# Substitutions in a minibinder against diphthine--ammonia ligase

The target is diphthine--ammonia ligase from a Thermoplasmata archaeon.

Target sequence: MDVASLISGGKDSLFASYVAMQFGWDVKYFLSVIPDDIHSCLFHGLNLHLLDLISKLTGKPVIRIESKGNEVEDLIELLKRVDVEGVVNGAVASDYQRTRFNHACKCAGKKSFTPIWHKDPEKLLELQTMAGFRFLIVASAAEGLEKWLGKEIGRENVRAFIEDCKRLRVHPCGEGGEYETFVLECPLYKGKMILREKEFVREGDFSYVILKKVDVVESF

Starting binder sequence: SMKFLIIRLLLGDDPSDEELEKFLQFVKEKLNGGSFSSDDNALLFEFMNMDSDEFLSMYREFKAKQ

A model of the two together, with the target as the first chain:
Amino acid sequence: MDVASLISGGKDSLFASYVAMQFGWDVKYFLSVIPDDIHSCLFHGLNLHLLDLISKLTGKPVIRIESKGNEVEDLIELLKRVDVEGVVNGAVASDYQRTRFNHACKCAGKKSFTPIWHKDPEKLLELQTMAGFRFLIVASAAEGLEKWLGKEIGRENVRAFIEDCKRLRVHPCGEGGEYETFVLECPLYKGKMILREKEFVREGDFSYVILKKVDVVESF
Amino acid sequence: SMKFLIIRLLLGDDPSDEELEKFLQFVKEKLNGGSFSSDDNALLFEFMNMDSDEFLSMYREFKAKQ
Repeated sequence: MDVASLISGGKDSLFASYVAMQFGWDVKYFLSVIPDDIHSCLFHGLNLHLLDLISKLTGKPVIRIESKGNEVEDLIELLKRVDVEGVVNGAVASDYQRTRFNHACKCAGKKSFTPIWHKDPEKLLELQTMAGFRFLIVASAAEGLEKWLGKEIGRENVRAFIEDCKRLRVHPCGEGGEYETFVLECPLYKGKMILREKEFVREGDFSYVILKKVDVVESF
Repeated sequence: SMKFLIIRLLLGDDPSDEELEKFLQFVKEKLNGGSFSSDDNALLFEFMNMDSDEFLSMYREFKAKQ
């Protein structure tokens, strides 16, 4: 099956793409809707300037559209322009996201796939790191997670991160917007990203990291 | 194996690769009466679309026959 995958550069959307590839599907395109508001409930808006590096590392086109204020309508128009049978998304527990992605796919005449929907959140995070995912924590809205902001999560520390999430009553996969991620290394990449320069920003209870300089190291 | 990663995700548990290979063989034999050319990718897609209770019941049946 030929599919497109909705991505933000976060762990769940890229992992959902990876799962779809295990079905023997051709993930032909990555798709991104760039929100006009960093606090969008539908699309993650942080560090989207790095999507071209994902295209480089995966060898797959990234097709993006800037939202004009109606993100669902913008997604429908994007989906109508792509020649695929179905669309993959990385939703885990957000009914808000899943219902809107399903609706947009229906309006565009596409099948909708949510392959990691309602999977065990601790197991999902452990399996992502076991699969070779390494990701930065790039946003936090949860008190007590600030120590992880700007840190890489991988196999060596995912257990500690999960235990802190549990202690703080934060969903381990970050559902509800309590944290956001950006993937530096995963099996989809022919190489990895190396963060060289970052900027921390605090807006009340919301803290985030701008990835200012990122190098690509290609693997042969 | 990456197919084993998906099966572990569906189980919510972490059995060995050897156990999962036996489980895949059990399912292939059950579906086709022991005459097989089932594609592992197609079978994996069927698992992902299966009702969670049905999938877990099938795995428990496998474990009981070990």

All structures and binding effects described here come from computation, not experiment.

## The hydrophobic faces of binder helices 1 and 3

The first step made I6M, R8E and G12D. In binder helix 1, I6 lay against target V19 and Q22, and R8 against target L127, while G12, in a loop, grazed target K123. Predicted binding was weaker, and the variant could not be placed reliably. A shorter, acidic side chain may have covered L127 less well than the long stem of arginine. The starting design remained the parent sequence, the best so far and the basis for the next step.

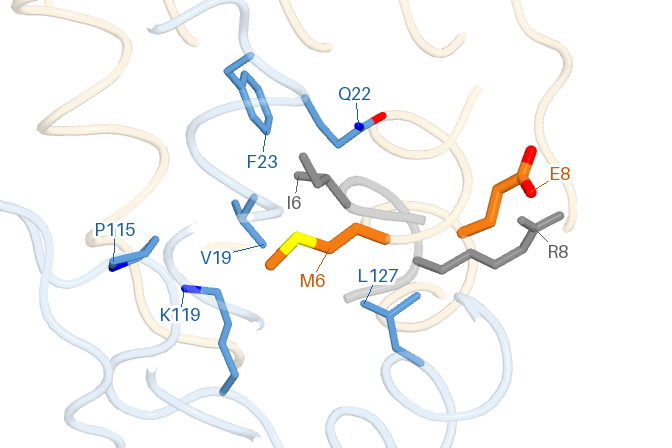
I6M and R8E near target V19, Q22 and L127, with old side chains in gray, new ones in orange and target residues in blue. In every panel, a dashed line is a polar contact in that particular model; some don't hold up in repeat predictions, and the text doesn't count them.

Next came R8T and M48F, replacing the arginine beside target L127 and a helix 3 methionine that touched target F23, P115 and K119. The variant was less likely to bind, by the model, and its position was uncertain. Threonine has little reach, and a rigid ring adapts less readily than methionine, so either could have been responsible.

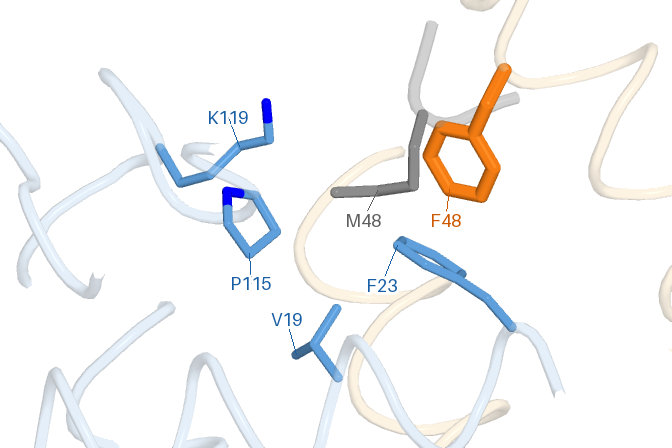
M48F near target F23, P115 and K119, with the variant laid onto the parent's pose.

The third step combined M2N, L9Y and N41L. Binder M2 had rested on target Y18 and Q22, L9 on target L124 and L127, and N41 on target F23 and G24. Predicted binding was reduced, again with no dependable pose. Adding polar groups at positions 2 and 9 plausibly spoiled hydrophobic packing.

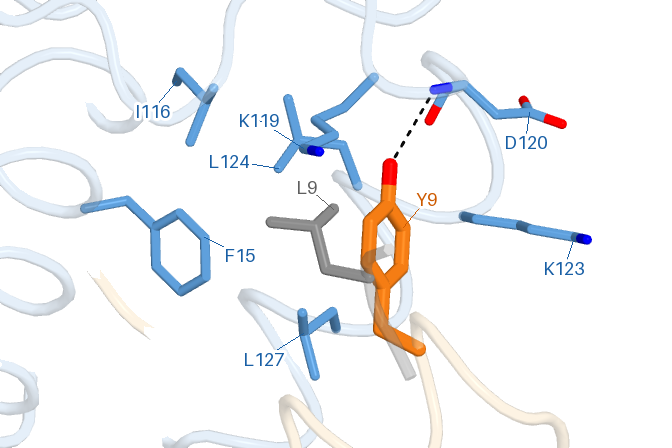
L9Y among target K119, K123, L124 and L127.

## Binder helix 3 and the surface around target W25

A42E and M50E put glutamates at helix 3 positions that had made no lasting contact with the target. Predicted binding was much stronger, and this variant became the parent sequence.

The binder shifted its pose. Its E42 lay against target G24 and W25, hydrogen-bonded to the backbone of target M1, and made backbone hydrogen bonds with target F23 and W25. Binder E50 formed a salt bridge with target K111 and touched F113. The hydrophobic interface also grew, as binder I7 reached target F23 and binder F45 reached target V19 and A20. The gain may have come from this new seating as a whole, and neither glutamate could be credited alone.

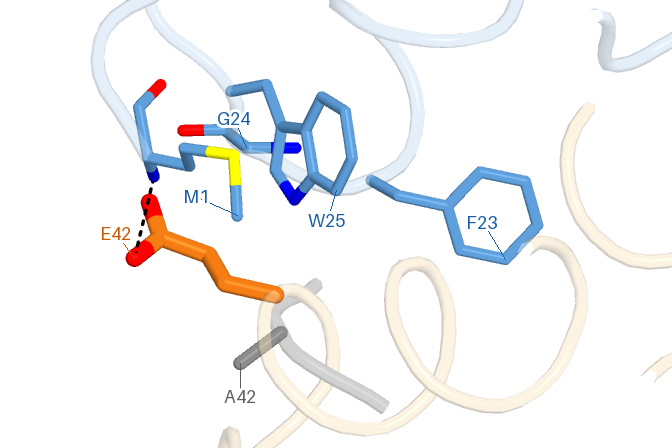
A42E beside target M1, F23, G24 and W25, with the old binder laid onto the new pose.

The following step made M2N, F45W and N49M. Binder M2 now touched target Y18, Q22, L127 and A131; F45 sat among target V19, A20, F23, W25 and P115; and N49 met target F113 and P115. Predicted binding was much weaker, with no credible placement. Tryptophan may have crowded an enclosed site, while asparagine at position 2 would have offered little to nonpolar neighbours.

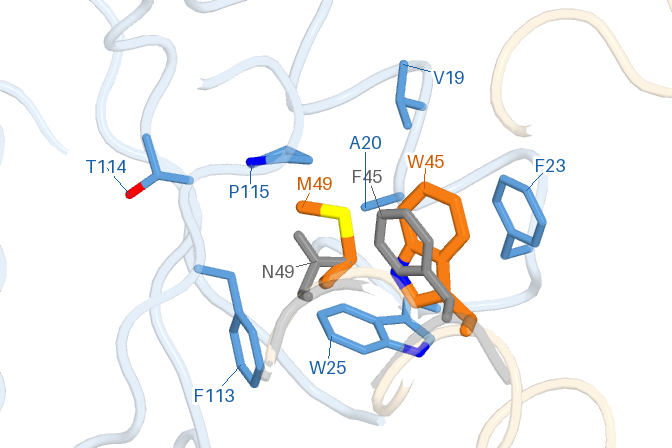
F45W and N49M near target V19, F23, W25, F113 and P115, with the variant laid onto the parent's pose.

## Binder helix 1, from target L127 to F23

L5V shortened a binder leucine that leaned on target L127. This single substitution left the design far less likely to bind, by the model, and no reliable complex emerged. Valine probably fell short of L127, and its branching next to the backbone also suits a helix less well.

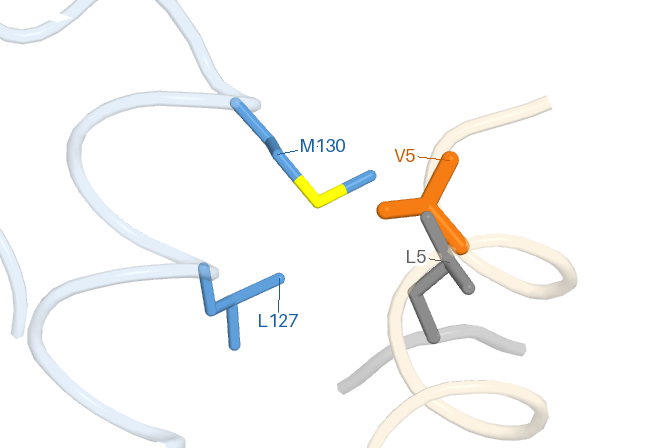
L5V beside target L127 and M130.

L10M changed a binder residue that lay against target K119 and shared a backbone hydrogen bond with it. Predicted binding was improved, and M10 entered the parent sequence. The methionine still touched K119 and also reached target P115. Its longer, unbranched chain probably let it cover both the proline ring and the nonpolar stem of the lysine.

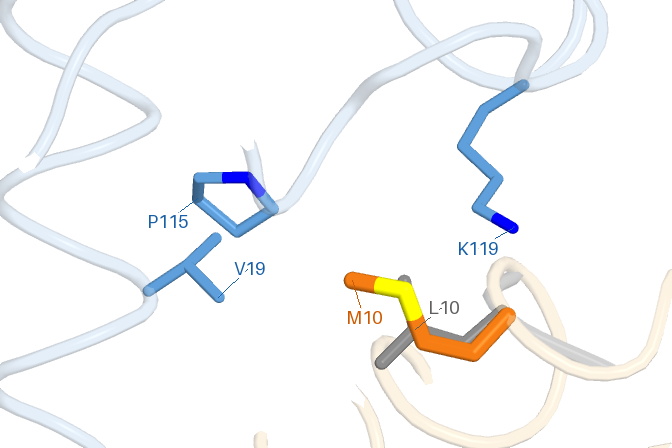
L10M near target V19, P115 and K119.

M10Y then exchanged that methionine, lying across target P115 and K119, for an aromatic residue. Predicted binding was sharply reduced, and the binder had no well-defined position. Together with the previous step, this suggested that the site favored slender, flexible reach over bulk.

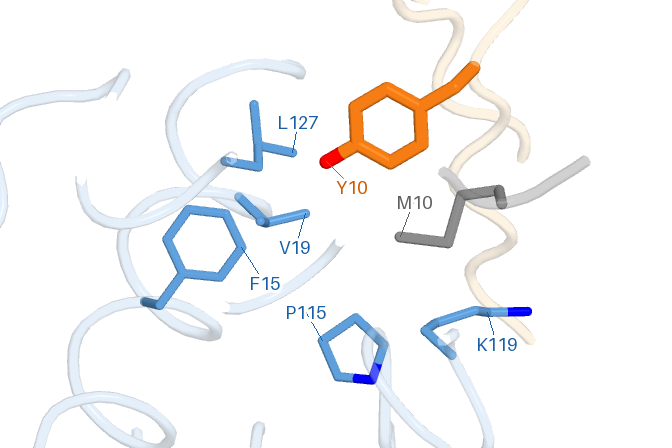
M10Y near target V19, P115 and K119, with the variant laid onto the parent's pose.

The next step brought K3L, F26I and F62W. Binder K3 had touched target F23, whereas F26 in helix 2 and F62 in helix 4 had no persistent target contacts. The variant was more likely to bind, by the model, and all three substitutions were carried forward.

Binder L3 met both Q22 and F23 of the target, while I26 and W62 stayed off the interface. Binder D14 gained a salt bridge with target K123, although binder M2 left target Q22 and binder E46 left target F113. Leucine is a natural partner for a phenylalanine ring, but the other substitutions could have helped through the binder's own fold.

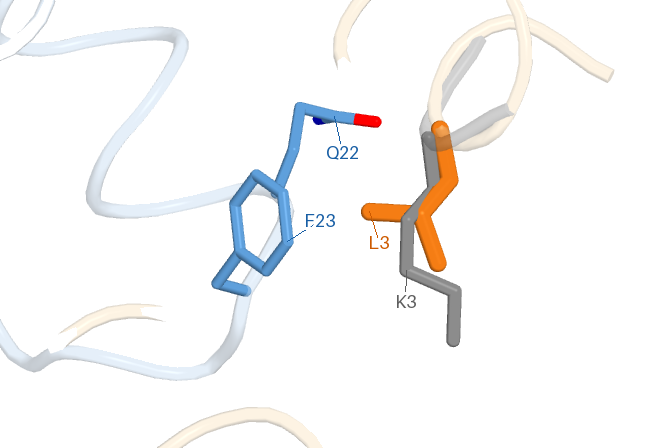
K3L beside target Q22 and F23.

## Across both contact helices

M10I, N41F and E42W came together. Binder M10 spanned target P115 and K119, N41 touched target F23, and E42 made its hydrogen bonds along target M1, F23 and W25. Predicted binding was much weaker, and no trustworthy pose was found. Isoleucine lacks methionine's reach, and adjacent large rings may have obstructed the close approach of the backbones.

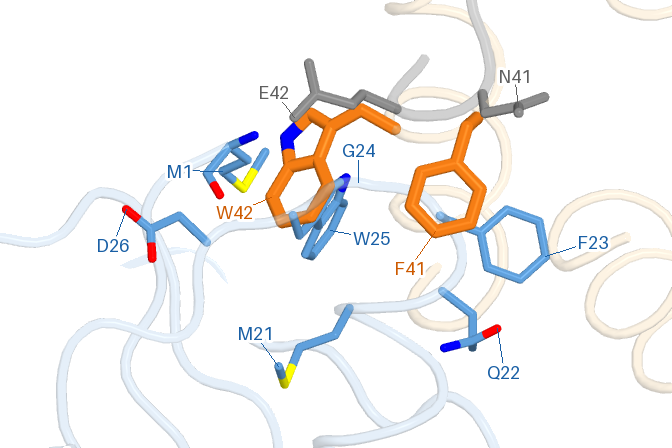
E42W and N41F near target M1, F23, G24 and W25, with the variant laid onto the parent's pose.

Another step made M2K, L9Y and E42S. Binder M2 had covered target Y18, L127 and A131; L9 had met target K119, K123, L124 and L127; and E42 had lain along target G24 and W25. Predicted binding was reduced.

Binder Y9 kept the leucine's partners, and S42 preserved the hydrogen bonds while adding one to target W25. Binder K2, however, only brushed target Y18, Q22 and A131. Binder L5 lost target L127, and the salt bridge from binder D14 to target K123 disappeared. Helix 1 seemed to have loosened, perhaps because of the charge at position 2 or the bulk at position 9.

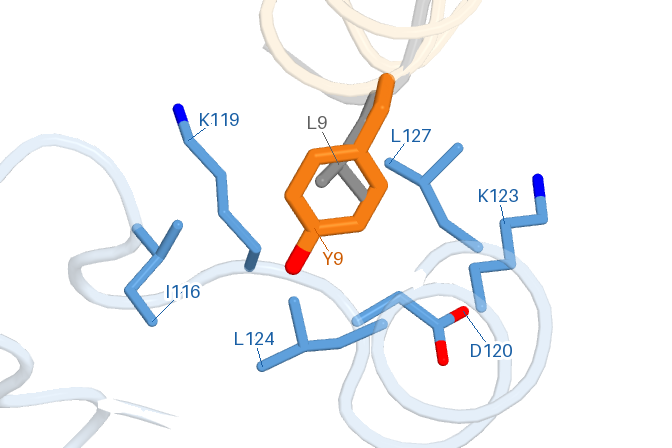
L9Y among target K119, K123, L124 and L127.

I6W, L9S and M48L followed. Binder I6 had touched target V19, Q22 and F23, L9 had occupied the patch around target L124 and L127, and M48 had rested on target F23. By the model, this variant was far less likely to bind.

Binder L48 retained its contact, but S9 traded all of the leucine's packing for a hydrogen bond to target K119. Binder W6 left target Q22 and extended to P115 and K119. Binder M10 lost its P115 contact and K119 hydrogen bond, and L5 came away from target L127. The tryptophan may have displaced M10, while serine probably left a hydrophobic patch uncovered.

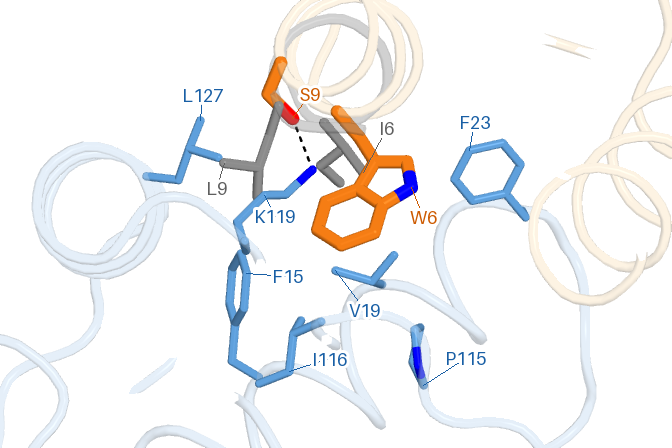
I6W and L9S near target V19, F23, P115, K119 and L127.

## Target W25, K111 and their neighbours

The next substitutions were I6L, E42L and E46M. Binder I6 sat against target V19, Q22 and F23, and E42 was hydrogen-bonded to target M1, F23 and W25. Binder E46 touched target M1 and formed a salt bridge with K111, though it also lay near the like-charged target E85. Predicted binding was greatly reduced, with no convincing pose. Removing both carboxylates may have left polar target groups without partners, but the reshaped side chain at position 6 could also have mattered.

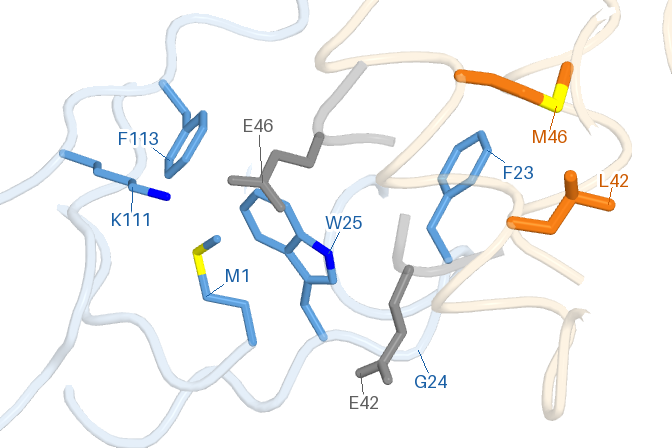
E42L and E46M near target M1, W25 and K111, with the variant laid onto the parent's pose.

E42Q, E46T and N49F changed the binder glutamates facing target W25 and K111, along with the asparagine against target F113 and P115. Predicted binding was far weaker.

Binder Q42 kept most of the glutamate's contacts and added a hydrogen bond to target G24, but lost the one to W25. Binder T46 only skimmed target W25, and F49 touched P115 without F113. Binder E50 took over the salt bridge to target K111, so poorer packing at positions 46 and 49 may have mattered more than the lost charge.

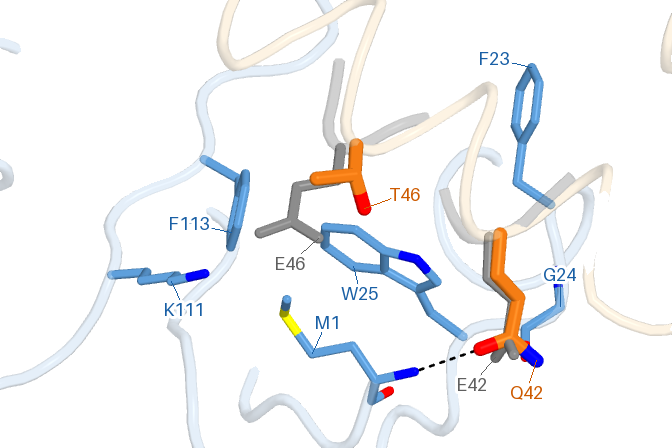
E42Q and E46T near target M1, G24, W25 and K111.

E42A and S52P removed the binder's side-chain hydrogen bond to target M1 and replaced a helix 4 serine that had no regular target contact. Predicted binding was essentially unchanged, and the parent sequence was retained.

Binder A42 kept the backbone hydrogen bonds to target F23 and W25, and P52 stayed clear of the target. Binder E50 swapped its contact with target F113 for the K111 salt bridge, while M10 lost target P115 and its K119 hydrogen bond. The glutamate side chain at position 42 thus appeared dispensable here, suggesting that backbone placement mattered more.

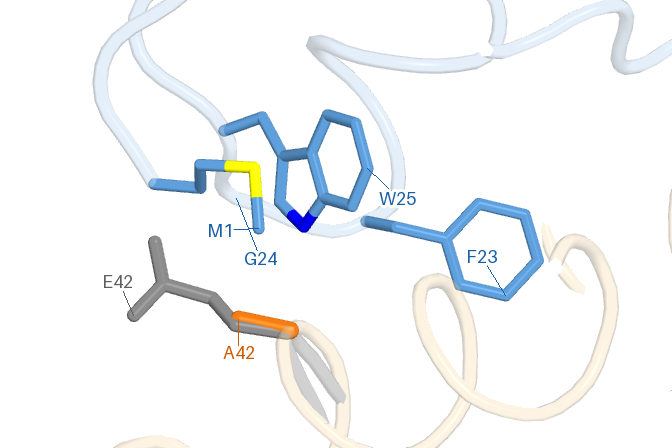
E42A beside target M1, F23, G24 and W25.

F45W, this time alone, enlarged the binder ring seated among target V19, A20, F23, W25 and P115. Predicted binding was much weaker. The tryptophan touched the same residues, and binder E50 gained the salt bridge to target K111. However, binder E42 lost its backbone hydrogen bond to target W25, and D14 lost its salt bridge to target K123. The larger ring probably nudged the binder out of position, which may also explain the earlier result with F45W.

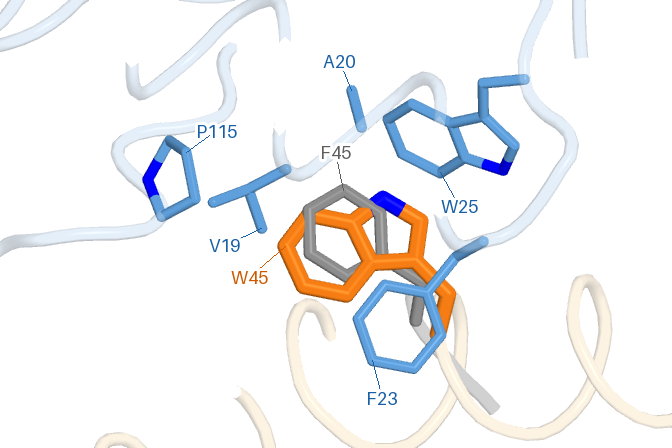
F45W among target V19, A20, F23, W25 and P115.

## The interface as a whole

The best design carried K3L, L10M, F26I, A42E, M50E and F62W. Its predicted binding was far stronger than that of the starting design, and its interface was modelled with confidence.

Final binder sequence: SMLFLIIRLMLGDDPSDEELEKFLQIVKEKLNGGSFSSDDNELLFEFMNEDSDEFLSMYREWKAKQ

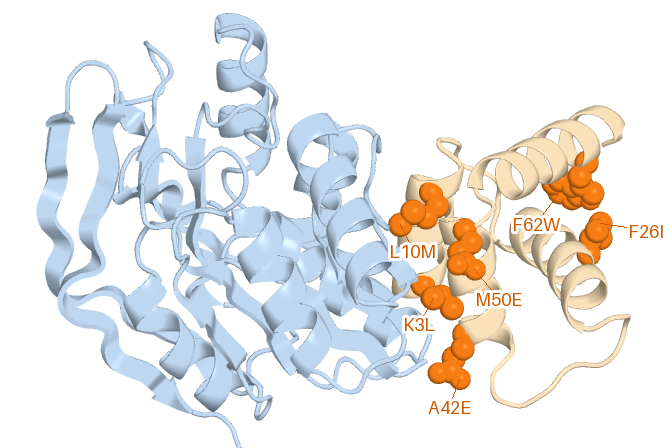
The final complex, with the target in pale blue, the binder in pale orange and side chains that differ from the start as orange spheres.

The predictions favored a hydrophobic core around target F23, surrounded by binder L3, I6, I7, N41, L44, F45 and M48. Single substitutions gave the clearest guidance: phenylalanine over tryptophan at binder position 45, leucine over valine at 5, and methionine over leucine or tyrosine at 10. Combined substitutions suggested keeping nonpolar M2 and L9 against the patch around target L127, and isoleucine at binder position 6.

At the rim, the predictions favored backbone hydrogen bonds from binder position 42 to target F23 and W25, with either glutamate or alanine there. The best design also set acidic binder residues opposite target lysines, E46 with K111 and D14 with K123. The changes to avoid, by the model, were larger aromatic rings in occupied sites, and shorter or polar side chains on the hydrophobic face of binder helix 1.